The surface we are looking at spans several helices, the loops beside them and a little of one strand, mixing nonpolar side chains with charged ones. It belongs to a VapC family toxin from a type II toxin-antitoxin system of Actinomycetota, and the binder covering it is a nanobody. All structures and binding outcomes here are computed predictions, with nothing measured at the bench.

The target: MSLLLDTATLIWATADPSRLSPAAAAALDGADDLFVSAASAWEVATKHRLGRLPTVGRLIERWDTELERFDLGQLDIAHRHTIRAGAIDVPHHDPFDRIIAAQAEIEDMTLVANDRAFDLFPVRRLW

The starting nanobody: DVQLVESGGGLVQPGGSLRLSCAASESPSRFYIDAWYRQGPGEQRELVAVIYGRGNTEYADSVKGRFTISRDNAKNMVYLLMSNLRPEDTAVYYCNRNGKEPWGQGTQVTVSS

Structure prediction before any mutation:
């Protein structure tokens, strides 16, 4: 089973895994492949620059190393992902979330996310 | 909350060996980071060795080649095997998960002739 982490899940898993639900933690432990979207890299870097997420500096500075330490794959954003993200007709406007949801749909991955707003999208959500 | 209890400290001669144990109340997960730290008199607590949830390890330069961190998931134990001990390794040793409070009592290691 291939799982895609939303940005909050990535932050919690790498900084404070006690905040993961028991079901999310079990799924992440048992999954064959775990992925993080390039959209999450963009979101983390953006929010850190804006004074949100002060504790993610190491993650940003050492992105490749940190993801490797936890055996997390990097999922690139392709044109088909961004076109789909722009086209999905749901009342959720956060571009990071829309890209992540589109990638989960297109790549047939289950999205690990606490945020129920993802239920608006045609994706499977686990939490 | 995860409870971590250190044991196995003692007095050893230079060049000797000692194995520290850390009993955890919960099994590790992929994202849990277990580590040994040490604190000498009047010093700040310093990282000694790390074991990640997937089993990969990292060491401070001062202990590379002499110390080995390991984990027994069936027993919820983390170990630090210390070999070729030197007087400068004298410290209270602490185990910790993810760098979080509260810290345990630690276990004293004293290396002297």
């Amino acid at each position: 089973m291939s799982l895609l982490l939303d940005t909050a899940t990535l932050i919690w898993a790498t900084a404070d895994p006690s905040r993961l639900s028991p079901a999310a933690a079990a799924a992440l432990d048992g999954a064959d492949d775990l992925f993080v979207s390039a959209a999450s890299a963009w979101e983390v870097a953006t929010k850190h620059r804006l004074g949100r997420l002060p504790t993610v500096g190491r993650l940003i500075e050492r992105w490749d190393t940190e993801l490797e330490r936890f055996d997390l794959g990097q999922l690139d954003i392709a044109h088909r992902h961004t076109i789909r993200a722009g086209a999905i007709d749901v009342p959720h406007h956060d571009p990071f979330d829309r890209i992540i949801a589109a990638q989960a749909e297109i790549e047939d991955m289950t999205l690990v996310a606490n945020d129920r707003a993802f239920d608006l999208f045609p994706v499977r959500r686990l939490w | 909350d995860v409870q971590l209890v250190e044991s196995g400290g003692g007095l050893v001669q230079p060049g000797g060996s000692l194995r520290l144990s850390c009993a955890a109340s919960e099994s590790p997960s992929r994202f849990y980071i277990d580590a040994w730290y040490r604190q000498g008199p009047g010093e700040q607590r310093e990282l000694v060795a790390v074991i990640y949830g997937r089993g990969n390890t990292e060491y401070a330069d001062s202990v590379k080649g002499r110390f080995t961190i390991s984990r027994d998931n069936a027993k919820n134990m983390v170990y630090l095997l210390m070999s070729n001990l030197r007087p400068e390794d004298t410290a209270v040793y602490y185990c910790n998960r993810n760098g979080k409070e509260p810290w345990g009592q630690g276990t004293q290691v004293t290396v002297s002739s």

Numbering runs sequentially along each chain, without an antibody scheme. At the start, the binder's CDR1 loop lies against the target around Pro17, Leu28 and Phe70, while CDR2 faces the target's Arg69 and Asp71. We compare each design with the best so far, the incumbent.

## Design 1: R54H

After R54H, in CDR2, the predicted interface is less stable. The binder's Arg54 forms a salt bridge with the target's Asp71, whereas the histidine variant has no reliable placement. Histidine is shorter and mostly neutral, so it probably cannot sustain that pairing. We keep the starting design.

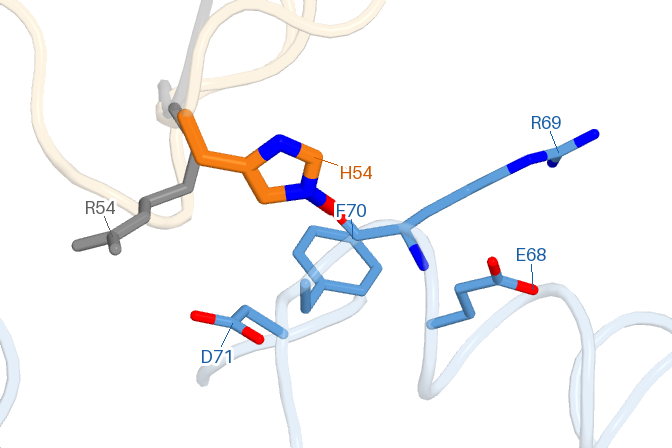
R54H near target residues Glu68 to Asp71, with the old side chain gray, the new one orange and the target's residues blue. These views use one predicted model apiece and draw its polar contacts as dashes; the description keeps to bonds found in a majority of the models.

## Design 2: S29T and I33A

Swapping in S29T and I33A, both in CDR1, gives a stronger predicted binder. Ser29 only grazes the target's Asp29; threonine, with its extra methyl group, rests against it. Ala33 gives up the contact Ile33 had with the target's Phe70, and the binder's Tyr32 gains a hydrogen bond to the backbone of the target's Ser18. We cannot divide the credit, and both swaps enter the incumbent.

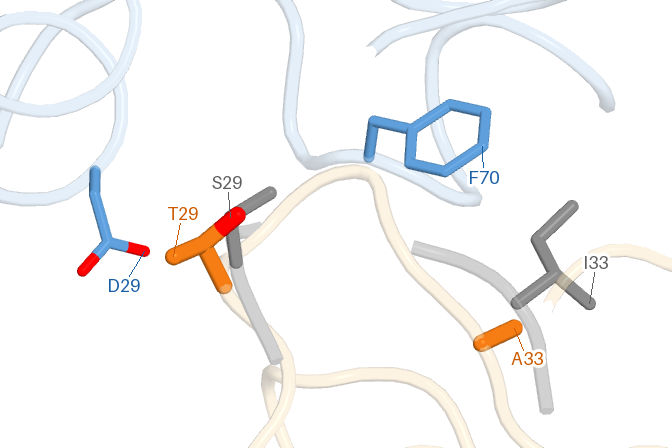
S29T and I33A with the target's Asp29 and Phe70.

## Design 3: T29E

The T29E variant is expected to be much the weaker binder. Where threonine leans on the target's Asp29, glutamate would bring one negative charge up to another. Repulsion is a reasonable guess, though the complex is too uncertain to show it. Thr29 stays.

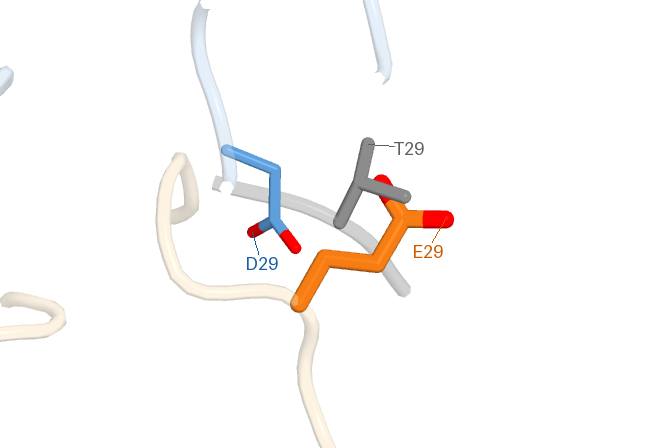
T29E beside the target's Asp29.

## Design 4: R30W and E58Y

With R30W in CDR1 and E58Y in CDR2, predicted binding is greatly weakened. Arg30 hydrogen-bonds to the target's backbone at Leu28, Ala31 and Phe70, and Glu58 forms a salt bridge with the target's Arg69. The aromatic replacements remove both charges, and no dependable complex emerges. Either swap could be responsible, and neither is kept.

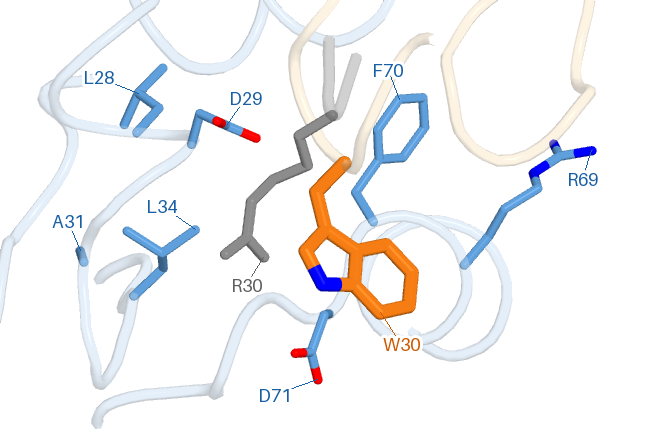
R30W among target residues including Leu28, Ala31, Leu34 and Phe70.

## Design 5: P28I

The modelled interface is more stable after P28I. Neither proline nor isoleucine at this CDR1 position keeps up a contact with the target, so contacts do not explain the gain. Perhaps releasing proline's backbone constraint helps the neighbouring residues settle. Ile28 joins the incumbent.

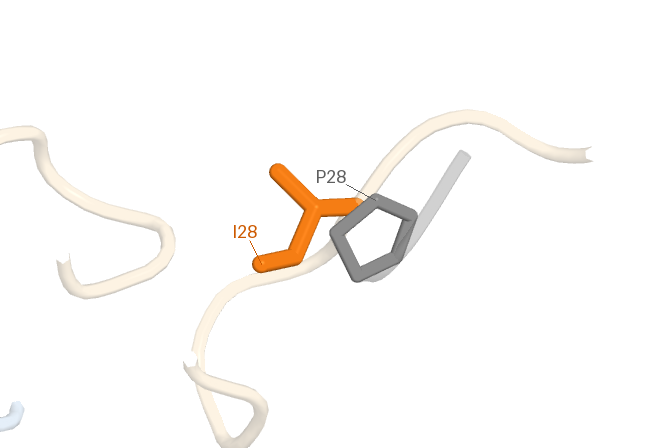
P28I, with no target residue near enough to be drawn.

## Design 6: R54F

Swapping in R54F leaves a far weaker predicted binder. The salt bridge from Arg54 to the target's Asp71 is impossible for phenylalanine, and the binder's position becomes uncertain. Together with the histidine result, this suggests that the site wants a long, positive side chain. We retain arginine.

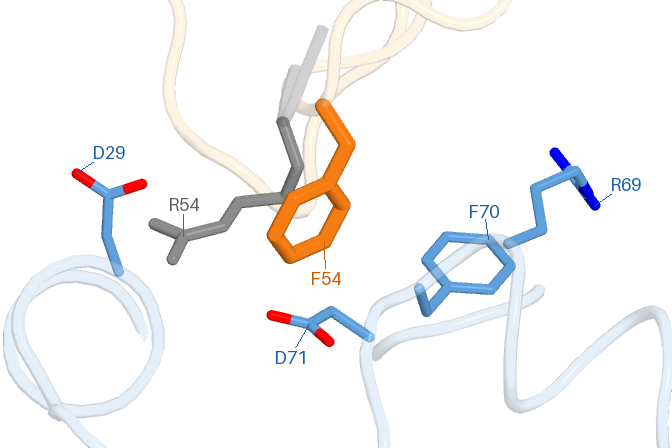
R54F near the target's Arg69, Phe70 and Asp71.

## Design 7: T29H and Y32R

The variant carrying T29H and Y32R is predicted to bind far more weakly. In the incumbent, Thr29 touches the target's Asp29, while Tyr32 lies against the target's Pro17 and hydrogen-bonds to the Ser18 backbone. The variant yields no trustworthy arrangement. Histidine may crowd its site, or arginine may replace the ring poorly; we drop both.

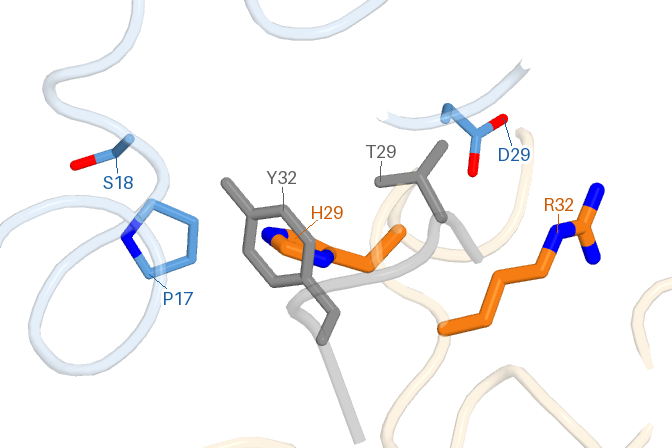
T29H and Y32R laid onto the earlier design's pose, with the target's Pro17, Ser18 and Asp29.

## Design 8: N56Y

For N56Y, in CDR2, the prediction is greatly improved binding. Asn56 hydrogen-bonds to the backbone of the target's Arg69; tyrosine instead lies against both Glu68 and Arg69. Elsewhere, the binder's Arg30 gains contact with Phe70 and its Arg54 nestles against Asp71, although Tyr32 loses its bond to Ser18.

Long charged side chains have nonpolar stems, and a broad ring covering them plausibly offers more than the hydrogen bond did. This becomes the incumbent.

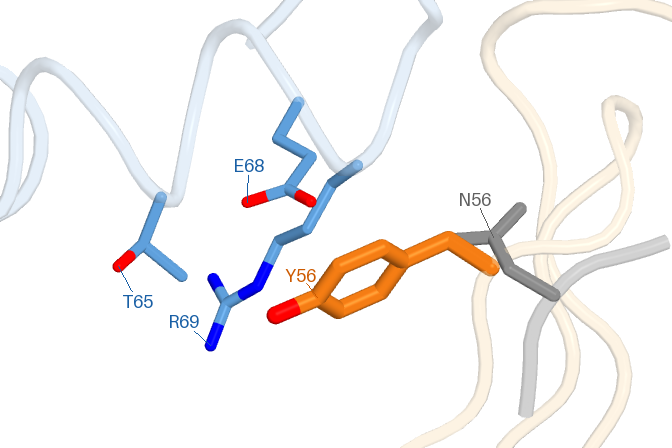
N56Y with the target's Thr65, Glu68 and Arg69.

## Design 9: F31I

After F31I, the computed interface is far less stable. Phe31, in CDR1, sits in a hydrophobic pocket formed by the target's Ala13, Pro17, Leu28, Phe70 and Leu72. Isoleucine is also nonpolar, but smaller and branched near the backbone, so it probably fills the space poorly. No convincing binding mode appears, and Phe31 stays.

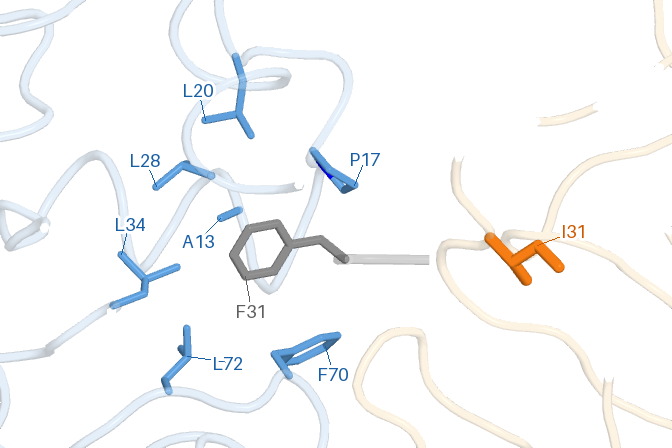
F31I laid onto the earlier design's pose, amid target residues including Ala13, Pro17, Leu28, Phe70 and Leu72.

## Design 10: G55R and Y56N

Bringing G55R and Y56N into CDR2 makes the expected binding much weaker. Gly55 has no lasting target contact, while Tyr56 covers the target's Glu68 and Arg69. Restoring asparagine undoes a large gain, yet the earlier Asn56 design had a defined interface and this one has none. Arg55 may therefore add trouble of its own. Both swaps are discarded.

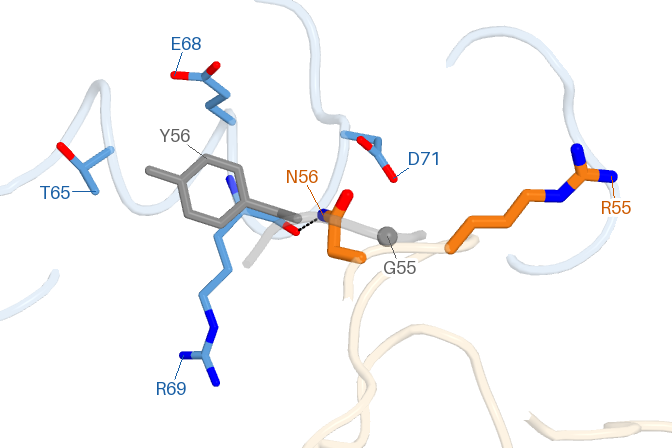
G55R and Y56N near the target's Thr65, Glu68, Arg69 and Asp71.

## Design 11: F31L

The F31L variant is, by prediction, much the weaker binder. Leucine branches farther out than isoleucine, but it too leaves the complex unresolved. The target pocket around Leu28 and Phe70 seems to need the size and flat shape of Phe31, beyond mere hydrophobicity. The incumbent stands.

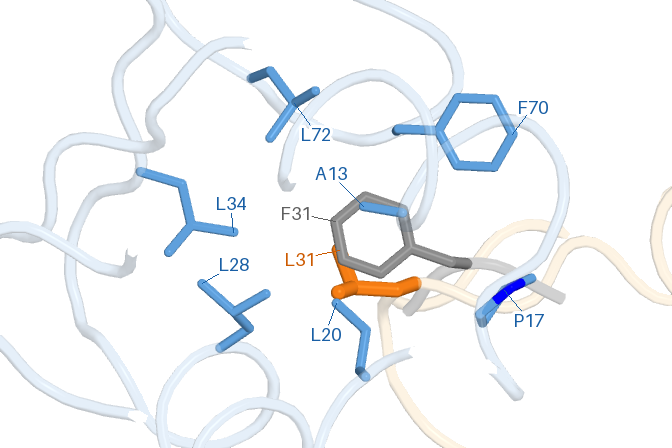
F31L amid target residues including Ala13, Pro17, Leu28, Phe70 and Leu72.

## Design 12: Y52R

With Y52R, in CDR2, computed binding falls sharply. Tyr52 hydrogen-bonds to the target's Arg69 and presses against Arg69 and Phe70. Arginine would remove the ring and set a positive charge beside another, which may be why the variant finds no clear placement. We keep tyrosine.

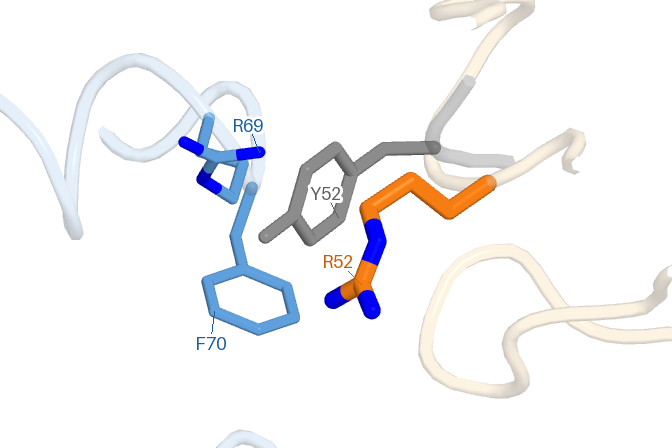
Y52R beside the target's Arg69 and Phe70.

## Design 13: E58M

The predicted interface is far less stable after E58M. Methionine has roughly glutamate's reach, but cannot form its salt bridge with the target's Arg69, and the docking becomes unreliable. With this swap made alone, we have good reason to suspect that the charge matters. Glu58 remains.

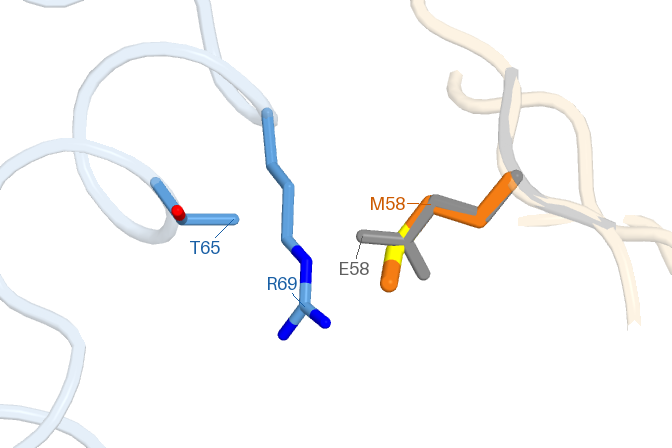
E58M laid onto the earlier design's pose, with the target's Thr65 and Arg69.

## Design 14: Y52R and Y56P

Swapping in Y52R and Y56P gives a far weaker modelled binder. Both tyrosines that meet the target's Arg69 are gone, and no credible complex remains. Proline might also distort CDR2, but Y52R is already very costly alone, so we cannot judge proline separately. Neither swap goes forward.

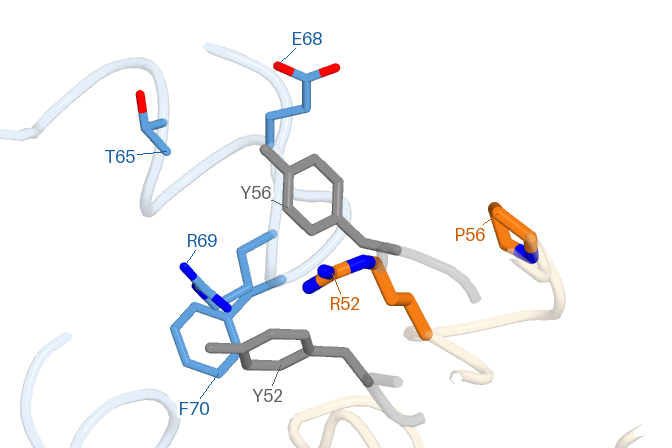
Y52R and Y56P with the target's Thr65, Glu68, Arg69 and Phe70.

## Design 15: Y32N and Y56M

The variant with Y32N and Y56M is the weaker binder in the prediction. Asn32 loses tyrosine's contact with the target's Pro17, while Met56 still reaches Glu68 and Arg69. The binder's Phe31 trades the target's Pro17 for Thr14, and its Tyr52 loses Phe70. The interface seems to shift and loosen, though we cannot assign that to either swap. Both tyrosines stay.

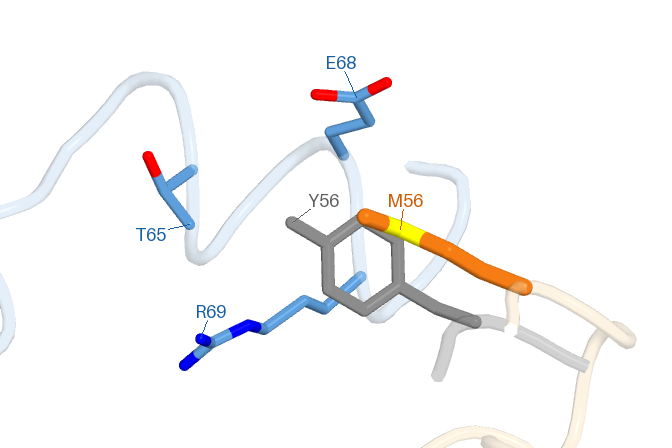
Y56M with the target's Thr65, Glu68 and Arg69.

## Design 16: R30N

For R30N, predicted binding is greatly weakened. By now Arg30 hydrogen-bonds to the target's backbone at Leu28, Ala31, Phe70 and Asp71, and lies along Leu34 and Phe70. Asparagine can donate hydrogen bonds, but is probably too short to span this site, and its variant has no settled position. Arg30 is retained.

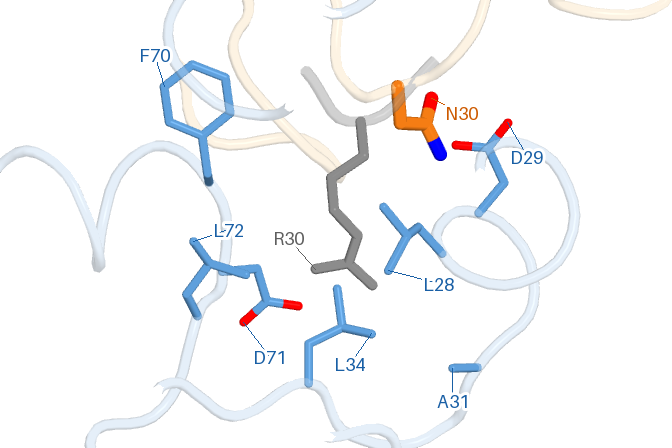
R30N among target residues including Leu28, Ala31, Leu34, Phe70 and Asp71.

## Design 17: D34N and Y56N

After D34N and Y56N, the modelled interface is far less stable. Asp34, in the binder's CDR1, has no persistent target contact, while removing Tyr56 sacrifices its cover of the target's Glu68 and Arg69. The complex is poorly defined, unlike the earlier Asn56 design, so Asp34 may play an indirect role that contacts do not reveal. We keep neither swap.

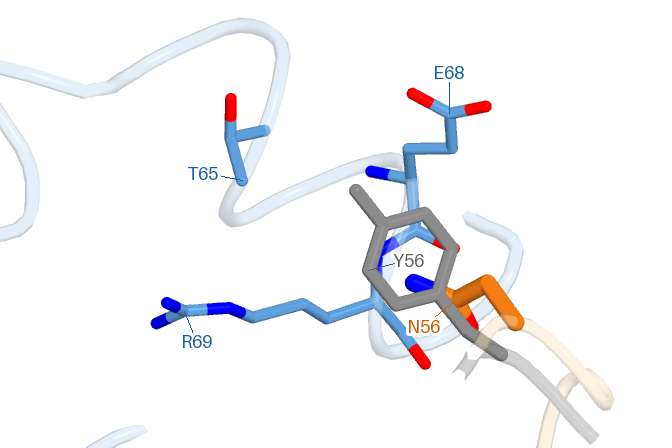
Y56N laid onto the earlier design's pose, with the target's Thr65, Glu68 and Arg69.

## Design 18: R30Y

Swapping in R30Y leaves the binder much weaker in the prediction, with no dependable placement. Tyrosine has more reach than asparagine, but its hydroxyl is unlikely to replace arginine's fan of hydrogen bonds to the target's backbone. Both results suggest that length and multiple donors are needed together. The incumbent is unchanged.

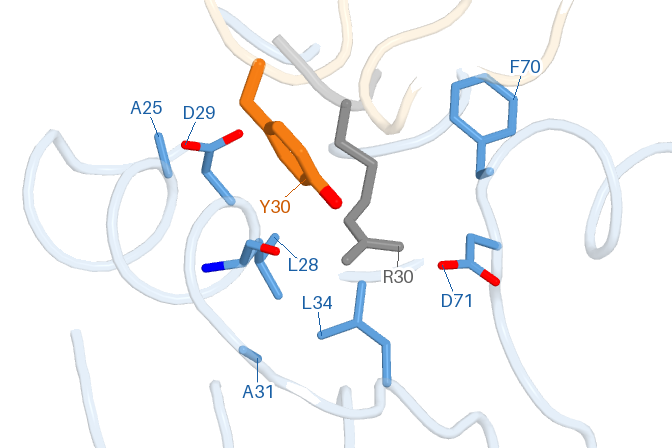
R30Y among target residues including Leu28, Asp29, Ala31, Phe70 and Asp71.

## What this target wants

The best design overall is design 8, carrying P28I, S29T, I33A and N56Y. Its interface is confidently modelled, and it is predicted to bind far better than the start.

Its sequence: DVQLVESGGGLVQPGGSLRLSCAASESITRFYADAWYRQGPGEQRELVAVIYGRGYTEYADSVKGRFTISRDNAKNMVYLLMSNLRPEDTAVYYCNRNGKEPWGQGTQVTVSS

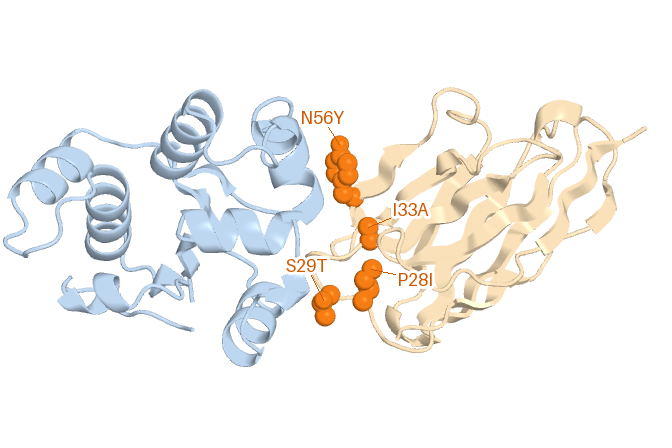
The whole final complex, with the target pale blue, the binder pale orange and the side chains that differ from the start as orange spheres.

In CDR1, the predictions favor arginine at position 30, reaching the target's backbone, and phenylalanine at 31, filling the hydrophobic pocket. Around them they favor threonine at 29 against the target's Asp29 and tyrosine at 32 against Pro17, though that evidence comes largely from paired swaps. Isoleucine at 28 helps without a steady contact, and alanine at 33 is accepted alongside Thr29.

In CDR2, they favor surrounding the target's Arg69 with tyrosines at 52 and 56 and a negative glutamate at 58. Position 54 wants a positive arginine, which in the final model forms salt bridges with the target's Asp32 and Asp71.

They argue against trading the binder's Phe31 for a smaller aliphatic residue, replacing Arg30, removing the charge at 54 or 58, or placing like charges beside the target's Asp29 or Arg69. The largest predicted gain comes from leaving those anchors intact and laying an aromatic ring next to them, across the target's Glu68 and Arg69.